Side-chain replacements in a minibinder against a UPF0033 domain

The target was a UPF0033 domain-containing protein from Nitrospirota.

Target sequence: MPSPAAPDSESSSKPVTTLDLRGVMCPINYVKTKLKLEMMDEGEILEVWLDAGDPIKNVPQSLRNDGQKVLAEAPADDFFKVTVEKVG

Starting binder sequence: SEEEDDEDIDELEKELKKDLKEEFKDVFEKFEESGNEKKMKKLEDIFKEIVKQIAKFVKEKGISYEDFLKQNIEQIRDLLEELVEALLKD

This is the structural model for those sequences.
């Protein structure tokens, strides 16, 4: 009984690493994100958890300025989840 | 040499680097005692980046780096200790 309705499931098997930076202030949160990305391979996904305010304002912008690929910024309860694809 | 008057940020980085090394001397000394020269080079490179990011931040916000350091000393210590632990486990 194979599943004929799953044409491209390889997307759902990408490794995702989570980095919880709630309670971490700028610019330390950006430094930690940058260091984590440097240890990852191209195409791997990092999900970063950031507080509202300065963290969600500044970290995604700094990542984009650094040339990283920010795929999503989504609210969750009282914080934000930022999805980043390692580039290069 | 008006185009190269970014020496304010260079002096800030120099002072910040000195103050951070003195404040967290215990963390750096523990790592140096490990005797791994390759990892010491990596620590120094990452530390320079940390100094650069802090200096840029305080200059852009127009705040005292001394106030920043006092208000964030625990998070900076946590960052440095986590870095040292990661490098030693590697």
């Amino acid at each position: 009984m194979p599943s004929p309705a799953a044409p491209d499931s390889e997307s759902s098997s990408k490794p995702v690493t989570t980095l919880d930076l709630r309670g971490v202030m700028c610019p330390i949160n950006y430094v930690k994100t940058k260091l984590k990305l440097e240890m990852m391979d191209e195409g791997e996904i990092l999900e970063v958890w950031l507080d509202a305010g300065d963290p969600i304002k500044n970290v995604p912008q700094s990542l984009r300025n650094d040339g990283q690929k920010v795929l999503a910024e989504a609210p969750a309860d009282d914080f934000f989840k930022v999805t980043v694809e390692k580039v290069g | 040499s008006e185009e190269e008057d970014d020496e304010d940020i260079d002096e800030l980085e120099k002072e910040l680097k000195k103050d951070l090394k003195e404040e967290f001397k215990d963390v750096f000394e523990k790592f140096e005692e490990s005797g791994n020269e390759k990892k010491m080079k990596k620590l120094e490179d990452i530390f320079k980046e940390i100094v650069k990011q802090i200096a840029k931040f305080v200059k852009e916000k127009g705040i005292s780096y001394e106030d920043f350091l006092k208000q964030n000393i625990e998070q900076i210590r946590d960052l440095l200790e986590e870095l040292v632990e990661a490098l030693l486990k590697d």

All structures and outcomes here were predicted by computation, and none was tested experimentally.

Design 1. Q53L with L79W was predicted to destabilize the complex relative to the starting binder, our first baseline. On the binder, Gln53 in helix 2 had rested against the target's Tyr30 and Val31, and Leu79 in helix 3 against its Ile28 and Lys32. The replacements removed a polar amide and added a bulky ring, but the variant could not be placed reliably, so the cause remained unclear.

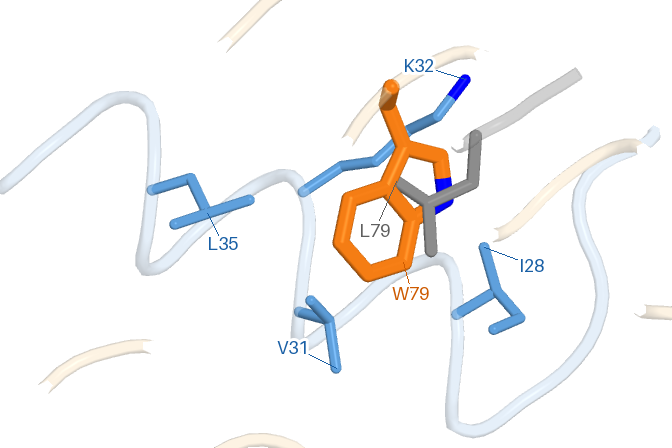
L79W near target Ile28, Val31, Lys32 and Leu35, with the old side chain gray, the new one orange and target residues blue. These views use one predicted model apiece and draw its polar contacts as dashes; some don't hold up in repeat predictions, and the text doesn't count them.

Design 2. With I54L and Q75V, predicted binding was reduced. Binder Leu54 in helix 2 met target Pro27 more fully than isoleucine had. In helix 3, Gln75 had touched target Val24 and hydrogen-bonded to the loop backbone at Gly23 and Met25, whereas valine, with no polar group to offer, lay against Ile28. Either replacement could have been responsible, and we kept neither.

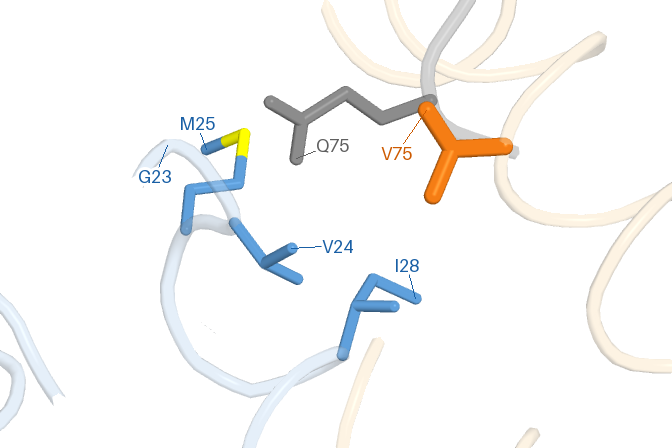
Q75V beside target Gly23, Val24, Met25 and Ile28.

Design 3. F68S with L79M lowered predicted binding. Binder Phe68 in helix 3 had covered target Pro27, a job for which serine was probably too small, while methionine put a more flexible chain where Leu79 had met the target's Ile28 and Lys32. The modelled arrangement was too uncertain to confirm new contacts.

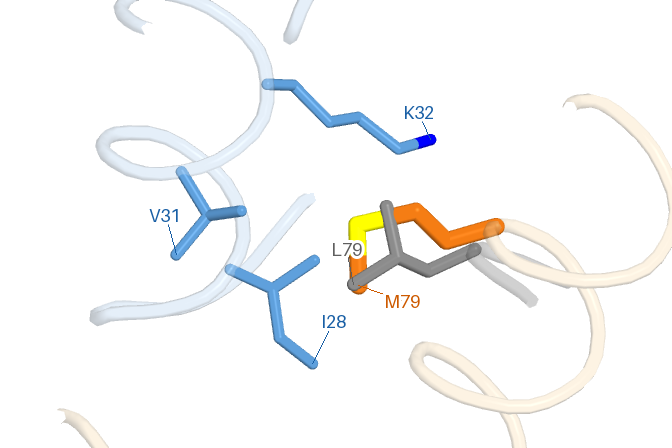
L79M, laid onto the earlier design's pose, with target Ile28, Val31 and Lys32.

Design 4. E49L and L79K together were predicted to destabilize the complex severely. The first removed the salt bridge from Glu49, in binder helix 2, to target Lys34. The second brought a positive charge to a site bordered by the target's nonpolar Ile28 and positive Lys32, a plausible mismatch. With no trustworthy binding geometry, we could not separate the two effects.

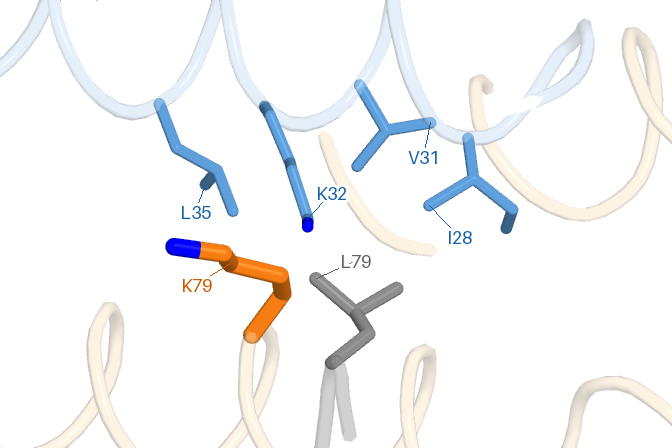
L79K near target Ile28, Val31, Lys32 and Leu35.

Design 5. After Q75L, L79V and E82L, all in binder helix 3, predicted binding fell sharply. These replacements removed the amide that reached the backbone of target Gly23 and Met25, shortened the side chain facing Ile28, and eliminated Glu82's salt bridge to target Lys32. The combined loss may have been too much, although the placement was again uncertain. The starting binder remained the baseline.

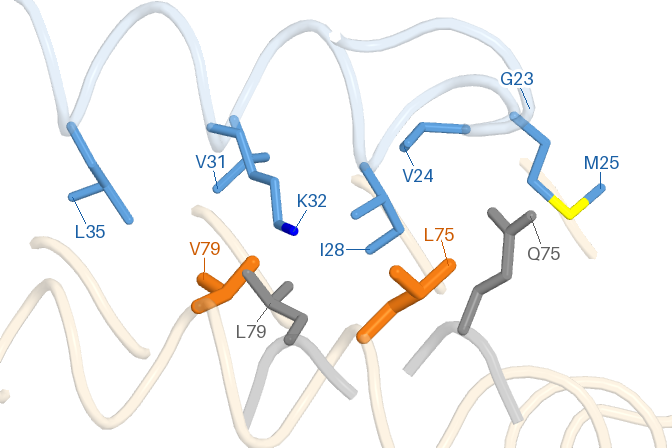
Q75L and L79V with target Gly23, Val24, Met25, Ile28, Val31, Lys32 and Leu35.

Design 6. F57Y with L79F was predicted to stabilize the complex. Binder Phe79 kept leucine's contacts with target Ile28 and Lys32 and also reached Val31 and Leu35, suggesting that its ring covered this largely nonpolar helix face more completely. In binder helix 2, Tyr57 stayed against target Cys26 and Pro27 and added a hydrogen bond to target Asp54. The binder's Ile54 and Gln75 also gained contact with Pro27 and Met25, respectively. Both replacements entered the baseline.

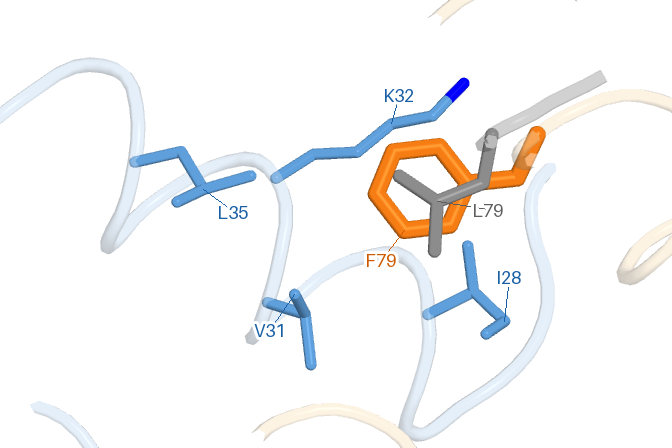
L79F with target Ile28, Val31, Lys32 and Leu35.

Design 7. With K42R and F68Y, predicted binding improved. Lys42, in binder helix 2, had lacked a steady partner, but arginine, with its broader charged tip, formed a salt bridge to target Glu38. Binder Tyr68 preserved the ring contact with target Pro27 and added a hydrogen bond to the backbone of Cys26. Either new polar interaction might have helped, and we carried both replacements forward.

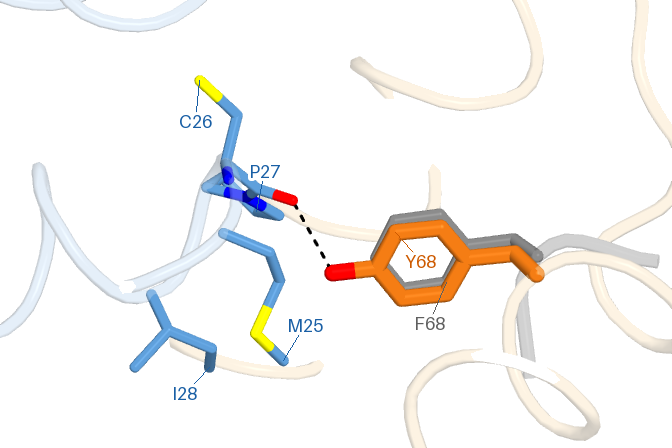
F68Y beside target Met25, Cys26, Pro27 and Ile28.

Design 8. I54W with Y68K greatly reduced predicted binding. Binder Lys68 still hydrogen-bonded to the backbone of target Cys26 but no longer covered Pro27, which the bulkier Trp54 continued to touch. Elsewhere, binder Gln53 lost Pro27 and Glu82 lost its bridge to target Lys32. New hydrogen bonds from binder Lys61 to target Asn58 and from binder Asn72 to the Cys26 backbone evidently did not compensate. Losing the ring, crowding by tryptophan, or both may have disturbed the fit.

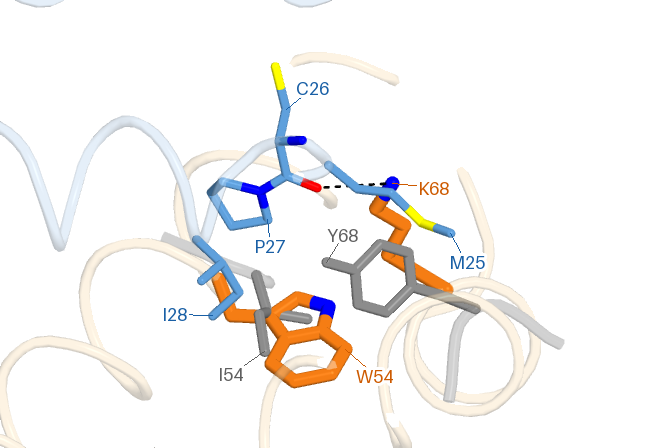
Y68K and I54W around target Met25, Cys26, Pro27 and Ile28.

Design 9. E3P and Q75A left predicted binding essentially unchanged. Binder position 3, in helix 1, had no lasting target contact before or after. Ala75 still touched target Met25 but gave up the backbone hydrogen bonds to Gly23 and Met25, while binder Ile50 settled against target Val31. Those bonds therefore seemed dispensable, perhaps because water could satisfy the loop instead. The baseline stood.

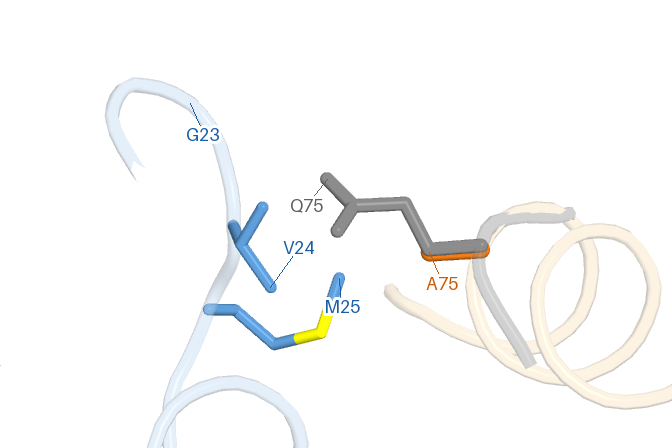
Q75A beside target Gly23, Val24 and Met25.

Design 10. The combination of I50W, Q53L and Q75E was predicted to destabilize the complex strongly. In binder helix 2, Trp50 pressed against target Ile28 and Val31, which isoleucine had only grazed. Leu53 kept the target's Pro27 and Tyr30 but lost Val31, and binder Tyr57 lost Pro27. Binder Glu75 exchanged its loop contacts for target Ile28. Tryptophan may have displaced its neighbors, or glutamate may have been poorly suited to that nonpolar contact.

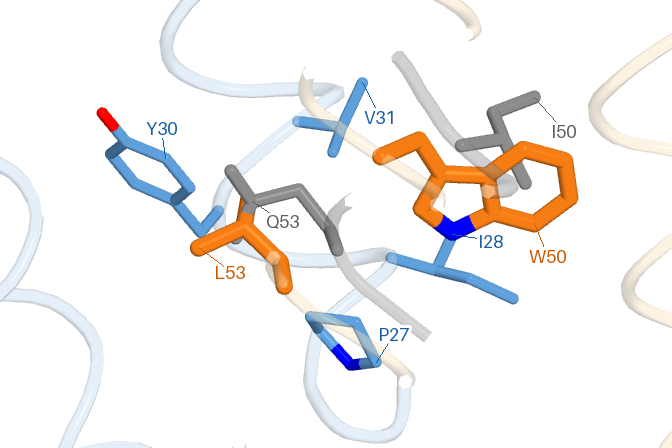
Q53L and I50W with target Pro27, Ile28, Tyr30 and Val31.

Design 11. R42K, Y68E and E82S produced a large drop in predicted binding. Binder Lys42 and Ser82 did not maintain the salt bridges to target Glu38 and Lys32. Binder Glu68 lost the hydrogen bond to the target's Cys26 backbone and only brushed Cys26 and Pro27. All three losses could have mattered, though this was another setback in which position 68 had lost its ring.

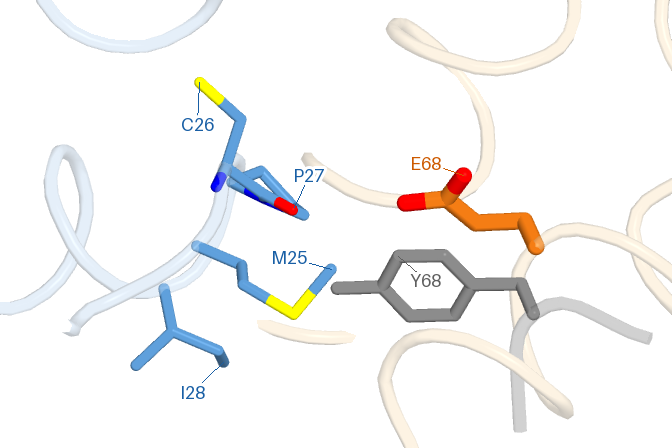
Y68E near target Met25, Cys26, Pro27 and Ile28.

Design 12. For I54V with F79H, predicted binding was about the same. Binder Val54 still met target Pro27. His79 kept the target's Ile28 and Lys32, traded Val31 and Leu35 for Val24 and Met25, and hydrogen-bonded to Lys32. Binder Glu49, Ile50 and Leu83 gained contacts with that target helix, while Arg42's salt bridge and Gln75's backbone bonds disappeared. The gains and losses apparently balanced, and we retained the baseline.

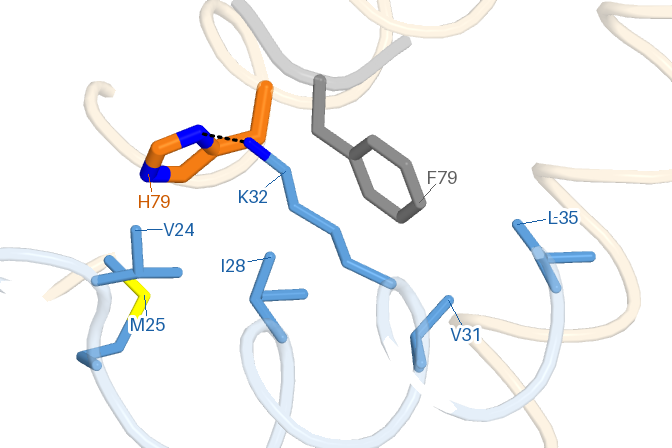
F79H with target Val24, Met25, Ile28, Val31, Lys32 and Leu35.

Design 13. N72I with I76W, both in binder helix 3, was predicted to destabilize the complex. Both original residues had touched target Met25. Ile72 kept that contact and added Ile28, while Trp76 left Met25 for Pro27 and Ile28. These seemingly suitable nonpolar contacts did not explain the decline, and we dropped the pair.

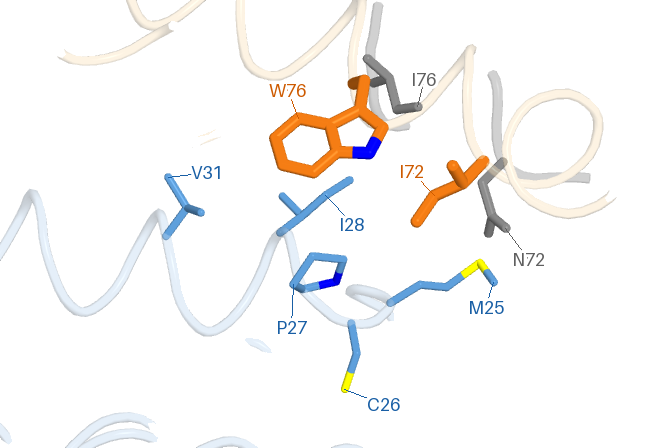
I76W and N72I with target Met25, Cys26, Pro27, Ile28 and Val31.

Design 14. E11Q and Y57F made no appreciable difference to predicted binding. Binder position 11, in helix 1, made no steady target contact either way. Phe57 remained against the target's Cys26 and Pro27 and touched its Asp54 without a hydrogen bond. The hydroxyl thus appeared to add little, which pointed to L79F as the likelier source of the gain in design 6. Tyr57 stayed in the baseline.

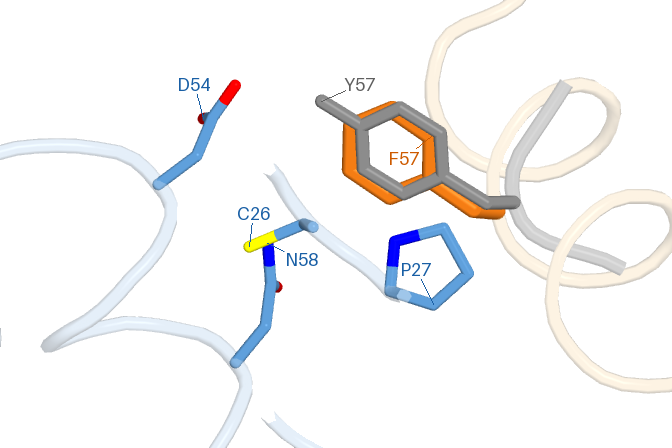
Y57F with target Cys26, Pro27, Asp54 and Asn58.

Design 15. D10A, E49L and I50L together improved predicted binding. Binder position 10, in helix 1, stayed out of steady contact, and Leu50, like isoleucine, only skimmed target Ile28 and Val31. The clearest change was at binder Leu49, which exchanged the salt bridge to target Lys34 for packing against Val31 and Lys34, whose long hydrocarbon stem can support a nonpolar neighbor. That may have supplied the gain, and it cast suspicion on L79K in design 4. All three replacements joined the baseline.

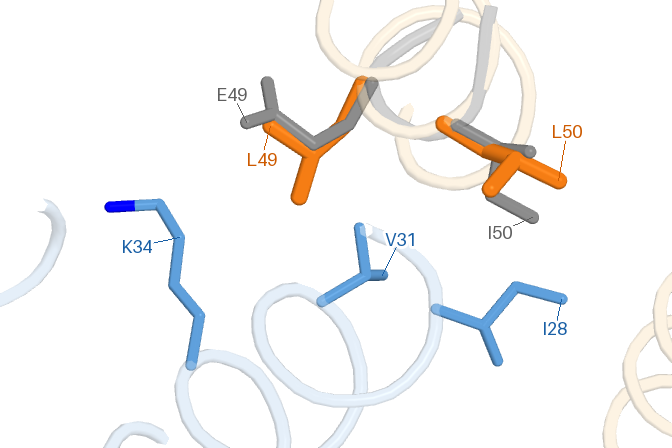
E49L and I50L near target Ile28, Val31 and Lys34.

Design 16. With Q75R and E82S, predicted binding held roughly level. Binder Arg75 touched target Met25 without the backbone hydrogen bonds, and Ser82 abandoned the bridge to target Lys32. Binder Tyr68 and Asn72 also lost packing against the target's Cys26 and Met25, respectively. The contacts did not explain the lack of a penalty, but the result suggested that E82S was not the main problem in design 11. We kept the baseline.

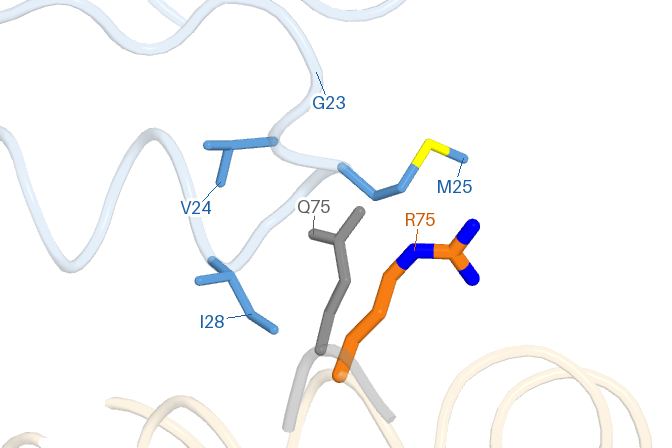
Q75R beside target Gly23, Val24, Met25 and Ile28.

The best binder overall was design 15, which carried D10A, K42R, E49L, I50L, F57Y, F68Y and L79F. Its interface was modelled with confidence, and its predicted binding was greatly improved over the start.

Final binder sequence: SEEEDDEDIAELEKELKKDLKEEFKDVFEKFEESGNEKKMKRLEDIFKLLVKQIAKYVKEKGISYEDYLKQNIEQIRDFLEELVEALLKD

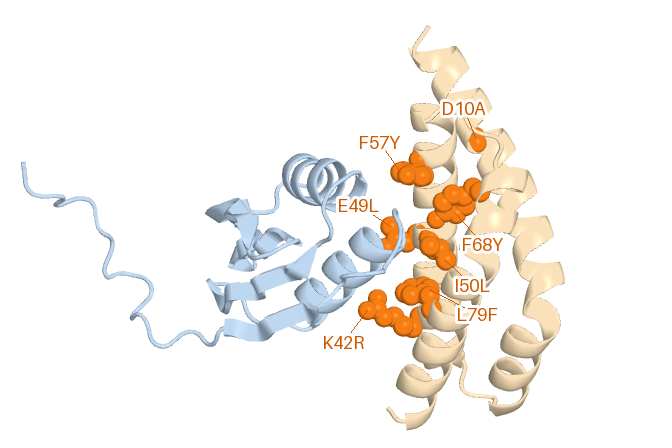
The final complex, with the target pale blue, the binder pale orange and side chains that differ from the start as orange spheres.

Because replacements always came in groups, the preferences at single positions were inferences. The predictions favored binder helices 2 and 3 covering the target's Met25 to Pro27 loop and the helix after it. Around target Pro27, they favored aromatic rings at binder positions 57 and 68, with tyrosine at 68 also reaching the Cys26 backbone, and isoleucine or valine at 54. Along the target helix, they favored Phe79 against Ile28, Val31, Lys32 and Leu35, with histidine tolerated, alongside Leu49 against Val31 and Lys34, Ile46 against Leu35, and Gln53 against Tyr30 and Val31.

Polar contacts appeared more negotiable. The final model paired binder Arg42, Lys61 and Glu82 with target Glu38, Asp54 and Lys32, respectively, yet the Arg42 and Glu82 bridges and Gln75's backbone bonds each vanished in at least one design without a net predicted cost. On the binder, the predictions argued against tryptophan at 50, 54, 76 or 79, small or charged residues at 68, leucine at 53, valine, leucine or glutamate at 75, and lysine, methionine or valine at 79. Overall, they favored nonpolar side chains of moderate size and well-placed rings over added bulk.